# Reshaping a minibinder against an Aurantimonas TfoX domain

The binder covered a patch of strands and loops on the TfoX N-terminal domain-containing protein from Aurantimonas, a surface where methionines and aromatic rings lay among charged side chains. The starting design was a 63-residue, three-helix minibinder that made most of its contacts through helix 1.

Target sequence: MDEDFLRELFASVPGFRIRRMFGEQGIYAGDRILALVVDGELYLKSDTETDAIYEAEGLRNWHYARTGRSPVRMPYYRMPDAAFDDPDEAERWIALADGASRRAARTKGAAKPKGEPKRPRWGTQTPKA

Starting binder: MTLKELLRAMTVATVQAENGNLSKRFKRDLKRDLRQFARETEDPASKQVARELEKALEKLKVQ

A model of the two together, with the target as the first chain:
């Protein structure tokens, strides 16, 4: 997904940055992931507090399936298509994702998100515009 | 598994590791799948990609 488009869409997020992940995109607030672009589709981070909000709207959960194995359900839901054309709706849905991201960071532990070491990772480019 | 499927699995593993919930079993199974792909593919570029993916996978912390 176009990086300038994502930057504008997530303009309300302090410390916004994009990290490439093996041809996909991770969307961060500082060191916390809050969204993903997978197969050109934007997914927002969720948790048990927000899952029902997405499900009530019929929004698709991201699940990962491998041939011959049980699917893995990831805590991410599609951003509503209508929100892409409505900045107030986009900000509202993104705030849900930011909340889930903050709760996940709290639950994971007290350590500051030292985050990832620099790169040398595959498919990693610094988000440069 | 295809290379595209392996790349997707690497994305999943990376997200799980970021969240502190990458399991030993998932990492081990993905490493096995990468090694099998590297052995079976006849394309040298794809073989090298699989080897680089395995190196990246080894750096991810399991829970």
């Amino acid at each position: 997904m176009d990086e300038d488009f994502l930057r504008e869409l997530f303009a309300s997020v302090p410390g916004f940055r994009i990290r490439r992940m093996f041809g996909e995109q991770g969307i961060y607030a500082g060191d916390r992931i809050l969204a993903l672009v997978v197969d050109g589709e934007l997914y927002l981070k969720s948790d048990t507090e927000t899952d029902a909000i997405y499900e009530a709207e019929g929004l698709r959960n991201w699940h990962y399936a491998r041939t011959g194995r049980s699917p893995v359900r990831m805590p991410y839901y599609r951003m509503p298509d209508a929100a892409f054309d409505d900045p107030d709706e986009a900000e509202r849905w993104i705030a849900l994702a930011d909340g889930a991201s903050r709760r996940a960071a709290r639950t994971k532990g007290a350590a500051k998100p030292k985050g990832e070491p620099k790169r040398p990772r595959w498919g990693t480019q610094t988000p440069k515009a | 598994m295809t290379l595209k499927e392996l790349l997707r699995a690497m994305t999943v593993a990376t997200v799980q590791a970021e969240n502190g919930n990458l399991s030993k079993r998932f990492k081990r199974d993905l490493k096995r799948d990468l090694r099998q792909f590297a052995r079976e593919t006849e394309d040298p570029a794809s073989k090298q990609v699989a080897r680089e993916l395995e190196k990246a996978l080894e750096k991810l912390k399991v829970q």

Every structure and effect described here came from a computed prediction of the interface, not from measurement. Each mutant was made from, and compared with, the best design so far, called the baseline.

## A9V, T11H, V49I and E52L

Grafting A9V, T11H, V49I and E52L onto the starting design loosened its predicted grip. In binder helix 1, His11 gave up threonine's hydrogen bond to the target's Met21 backbone and spread onto target Phe22 and Gln25, while Val9 reached target Trp62. The pose shifted, perhaps to accommodate the bulk, and binder Val12 and Val15 lost target Tyr64 and Met74, respectively. Neither helix 3 replacement made steady contact.

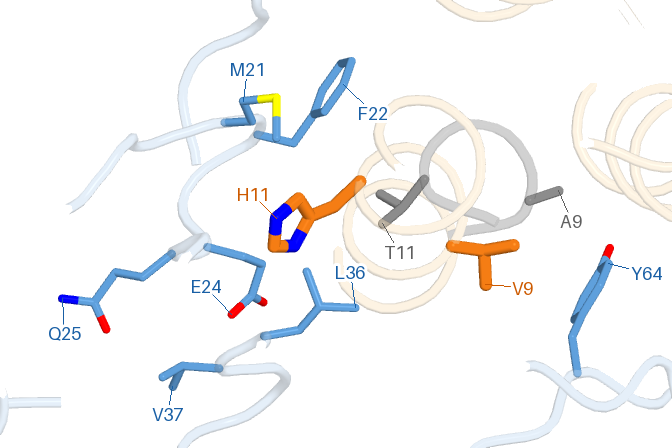
T11H and A9V near target Met21, Phe22 and Tyr64, with old side chains gray, new ones orange and target residues blue. These views use one predicted model apiece and draw its polar contacts as dashes; the description keeps to bonds found in a majority of the models.

## N19I, E52F, A56S and L60K

Here N19I, E52F, A56S and L60K sharply lowered predicted binding. Binder Asn19 had hydrogen-bonded to target Lys45, and Ala56 had rested against target Phe22. Reversing the polarity at either site may have hurt, but the mutant could not be placed reliably enough to tell.

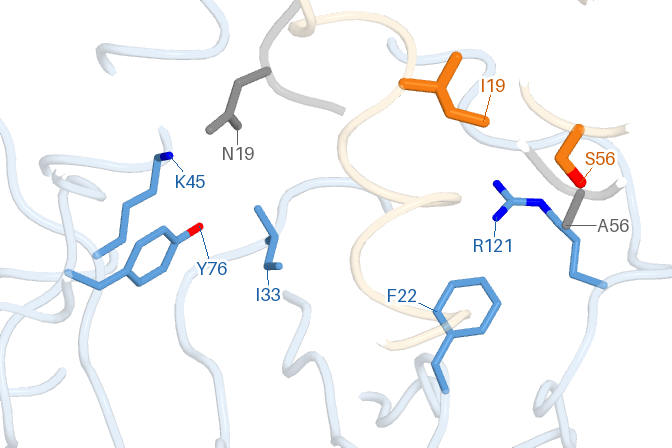
N19I and A56S laid onto the earlier pose, near target Phe22, Lys45 and Tyr76.

## R8K and A9L

The modelled affinity with R8K and A9L roughly equalled the baseline's. Binder Lys8 kept arginine's salt bridge to target Asp39 but not the one to Glu24, and position 9 moved from target Tyr64 to Arg66. The double bridge appeared dispensable.

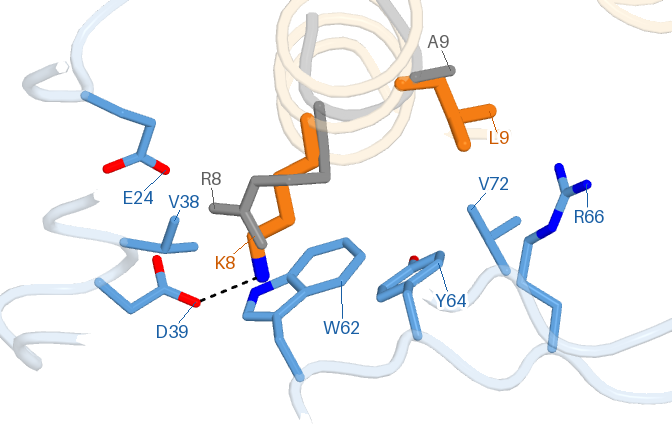
R8K and A9L beside target Glu24, Asp39, Tyr64 and Arg66.

## K4R and L7F

With K4R and L7F, binding was predicted to be essentially untouched. Binder Phe7 met target Phe22 as leucine had, with no apparent benefit from pairing the rings, and position 4 lost only a glancing contact with target Asp39.

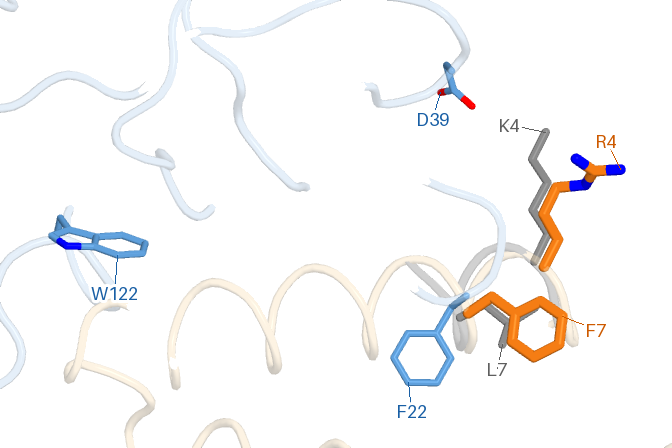
L7F and K4R near target Phe22 and Asp39.

## E18S

Introducing E18S weakened the computed grip. Binder Glu18, late in helix 1, had formed a salt bridge with target Arg19 and lain against Tyr28. Serine hydrogen-bonded to that tyrosine and kept the backbone bond to target Lys108, which apparently could not make up for the lost charge and reach.

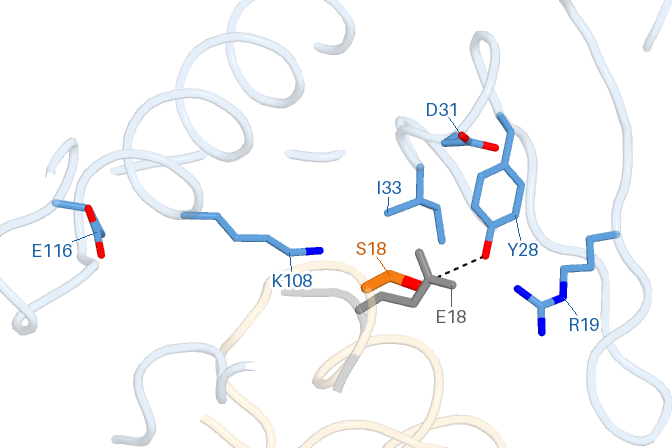
E18S with target Arg19, Tyr28 and Lys108.

## D29E

D29E kept predicted binding about steady. The longer acid on binder helix 2 held on to target Arg69 and added a salt bridge to Arg66, though a charge pair with a probably flexible loop may be worth little.

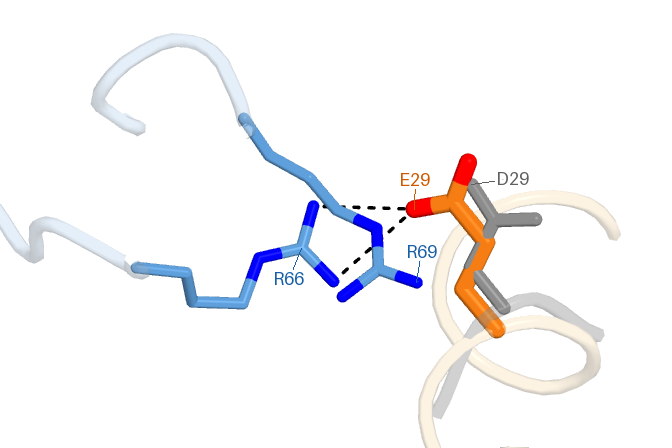
D29E with target Arg66 and Arg69.

## V12L, E18Y, K59M and L60D

The affinity expected from V12L, E18Y, K59M and L60D fell far behind the baseline's, and no trustworthy pose emerged. Binder Val12 had nestled among target Trp62, Tyr64 and Met74, where leucine might have been crowded, and tyrosine could not reproduce the salt bridge from binder Glu18. The other two positions had lacked steady contacts, but no single cause could be isolated.

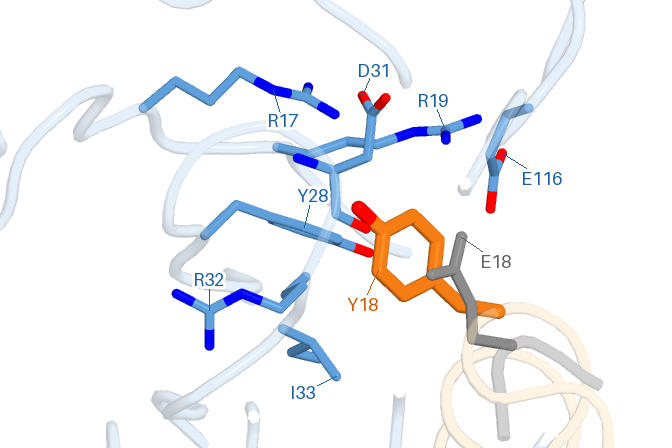
E18Y laid onto the earlier pose, near target Arg19, Tyr28 and Ile33.

## L53W

L53W was predicted to compromise binding. From binder helix 3, tryptophan leaned on target Phe22 just as leucine had, and binder Leu7 additionally touched target Glu24. The contacts did not explain the loss.

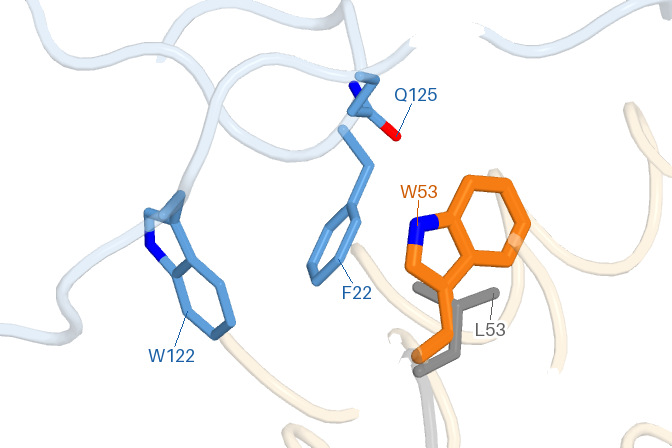
L53W near target Phe22 and Trp122.

## T11V

Putting T11V into the baseline tightened its modelled grip. Binder position 11 lost its hydrogen bond to the target's Met21 backbone, but stayed against Met21 and Glu24 and gained Phe22. Valine swaps threonine's hydroxyl for a methyl at almost constant size, which probably suited this greasy spot without the bulk of histidine. This mutant became the baseline.

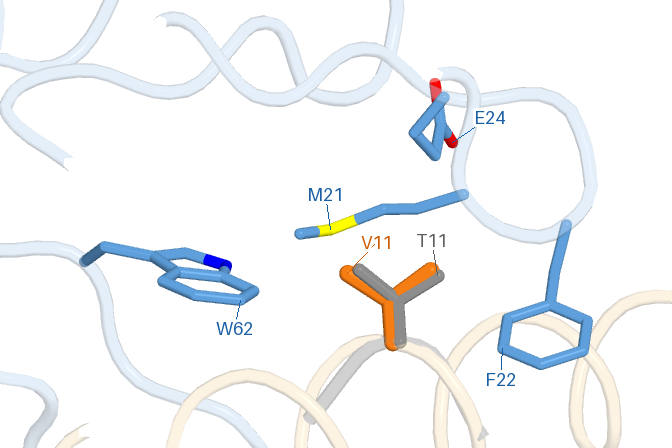
T11V among target Met21, Phe22 and Glu24.

## V11T, N19D, D33R and R51E

Together, V11T, N19D, D33R and R51E held computed binding roughly level. Binder Thr11 traded target Phe22 for the old hydrogen bond, Arg33 forfeited salt bridges to target Arg66 and Arg69, and position 51 stayed off the interface. Binder Asp19 gained a salt bridge to target Lys45 and a hydrogen bond to Tyr76, plausibly offsetting the loss of valine.

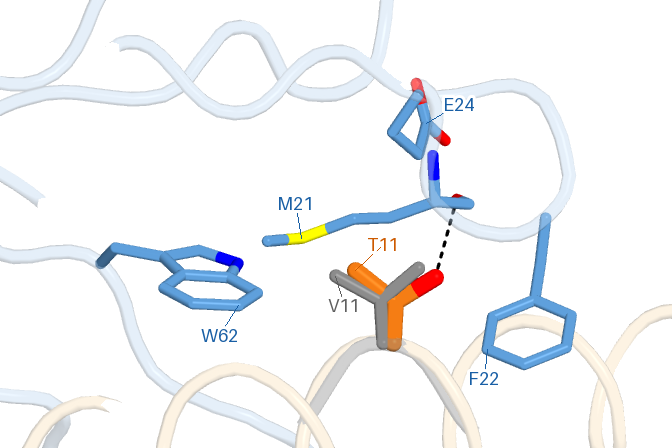
V11T among target Met21, Phe22 and Glu24.

## L30Y

The predicted affinity with L30Y trailed the baseline's by a wide margin. Leu30, in binder helix 2, had only grazed target Arg66, and tyrosine made no lasting contact. Yet binder Val11 lost target Phe22, and Glu18 lost its bridge to target Arg19. Such distant effects suggested that the larger ring disturbed the binder's own helix packing.

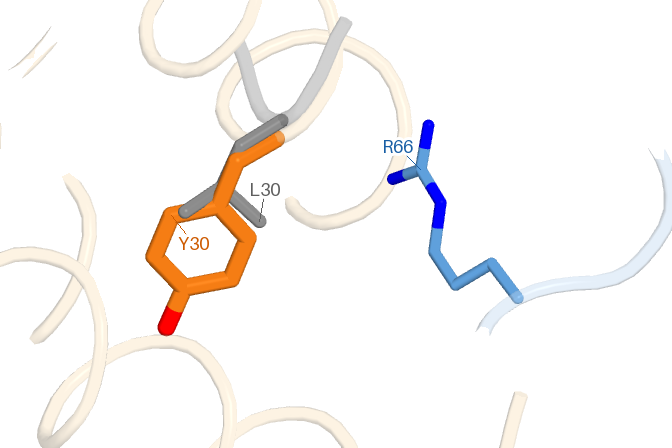
L30Y near target Arg66.

## L7Q and Q16R

L7Q and Q16R were predicted to improve binding. Binder Gln7 largely withdrew from target Phe22, while Arg16 lay on target Met74 as glutamine had. The gain may have been indirect, since binder Lys4 now paired with target Glu24 and Ala9 touched target Arg66. Both replacements were carried forward.

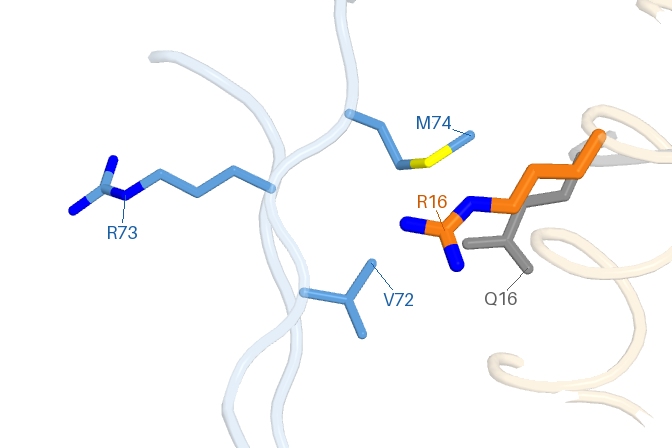
Q16R beside target Val72, Arg73 and Met74.

## L6D, Q7V, E18Y and D33Q

Adding L6D, Q7V, E18Y and D33Q greatly loosened the computed grip and left the pose uncertain. Binder positions 6 and 7 had only brushed the target, but Glu18 had bridged to target Arg19, and Asp33 to target Arg66 and Arg69. Removing both acids was a plausible cause, though an unproven one.

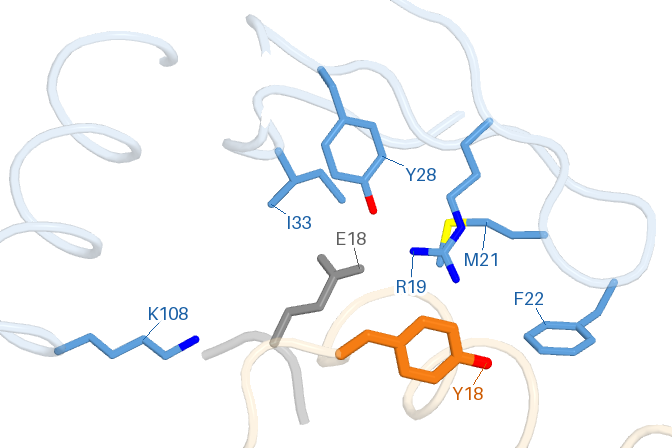
E18Y laid onto the earlier pose, near target Arg19, Tyr28 and Lys108.

## M1K, E5A, N19W and L53Y

Here M1K, E5A, N19W and L53Y lowered modelled binding. Binder Asn19 had by now only skimmed target Ala104 and Lys108; tryptophan settled against target Ile33 and Ala104, and binder Tyr53 stayed on target Phe22. However, binder positions 1, 5, 9 and 33 all let go of target Arg66, and releasing that loop may have outweighed the new packing.

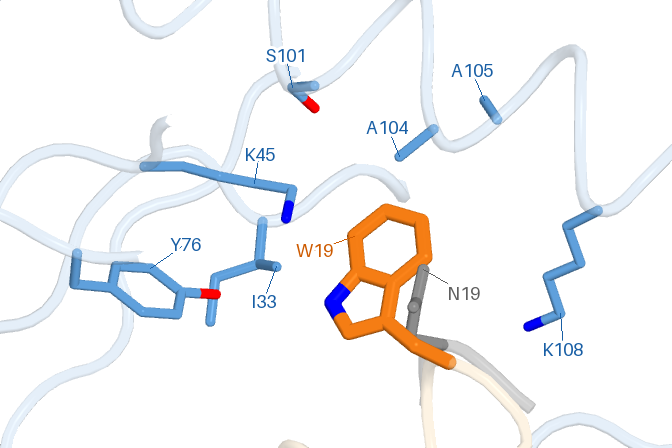
N19W near target Ile33, Lys45 and Ala104.

## R8E, R16W, N19S and L53M

The computed affinity with R8E, R16W, N19S and L53M about matched the baseline's. Binder Glu8 surrendered the salt bridges to target Glu24 and Asp39 but hydrogen-bonded to Trp62. Binder Trp16 added target Val72, Ser19 found no steady partner, and Met53 remained on target Phe22. Tolerance of a charge reversal again suggested that binder Arg8 was replaceable.

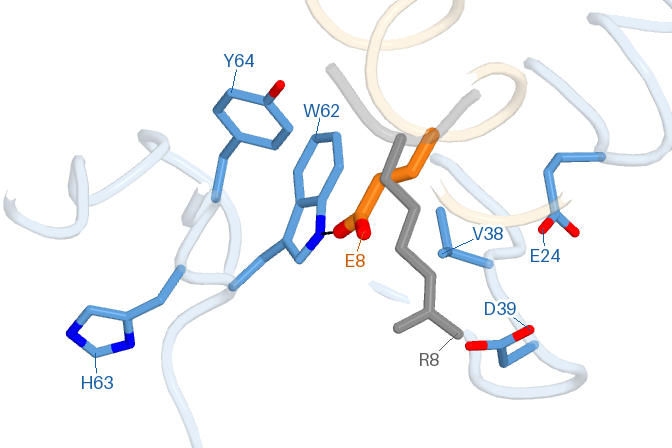
R8E near target Glu24, Asp39, Trp62 and Tyr64.

## M10V and E18D

With M10V and E18D, binding was expected to suffer. Binder Val10 still touched target Phe22, and Asp18 kept polar bonds to target Arg19 and Tyr28, but lost the packing on that ring and the backbone bond to target Lys108. Binder Lys4 also parted from target Glu24. Either shortened side chain could have been responsible.

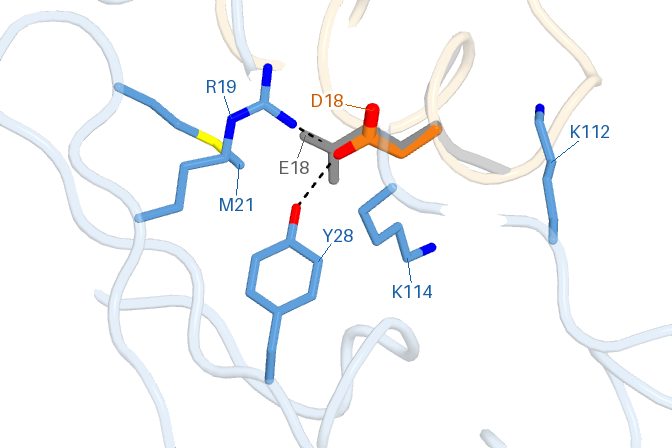
E18D near target Arg19 and Tyr28, with the old binder laid onto the new pose.

## R8L, R16Q, N19E and E42K

Grafting R8L, R16Q, N19E and E42K onto the baseline strengthened its predicted grip. Binder Glu19 formed a salt bridge with target Lys45 and a hydrogen bond with Tyr76, echoing the earlier aspartate. Binder Leu8 gave up arginine's bridges and lay against target Glu24 and Tyr64, Gln16 stayed on target Met74, and loop residue Lys42 made no steady contact. The new acid probably contributed, although it was never tested alone. All four replacements were kept.

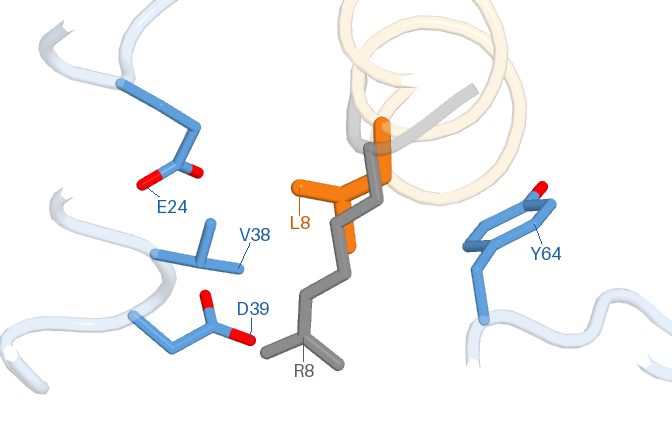
R8L near target Glu24, Asp39 and Tyr64.

## What this target wants from a binder

That last mutant was the best overall, with a confidently modelled interface and far better predicted binding than the start, from which it differed by L7Q, R8L, T11V, N19E and E42K.

Final binder: MTLKELQLAMVVATVQAEEGNLSKRFKRDLKRDLRQFARETKDPASKQVARELEKALEKLKVQ

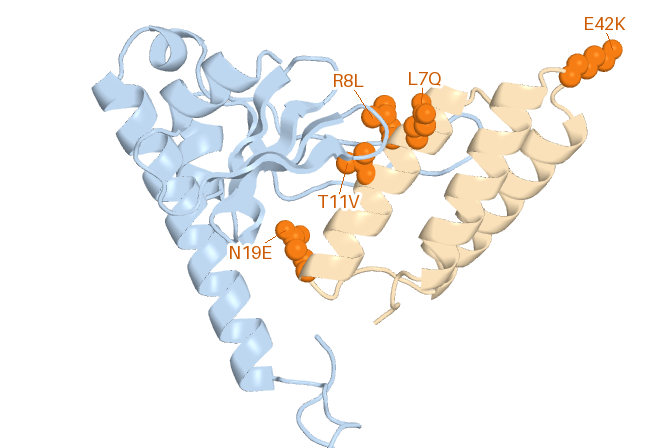
The final complex, with the target pale blue, the binder pale orange and side chains that differ from the start as orange spheres.

The predictions favored a compact hydrophobic face on binder helix 1: valine at 11 against target Met21 and Phe22, with valines retained at 12 and 15 around target Met74. Binder Met10, Leu53 and Ala56 also gathered around target Phe22. Alongside this face, the predictions favored glutamate at 18 for target Arg19 and Tyr28, and probably an acid at 19 for target Lys45 and Tyr76. Binder acids at 29 and 33 complemented the target's arginine-bearing loop, while positions 7, 8 and 16 accepted varied chemistry. The changes to avoid, by these predictions, were shortening or neutralizing binder Glu18 and placing large aromatics at 30 or 53.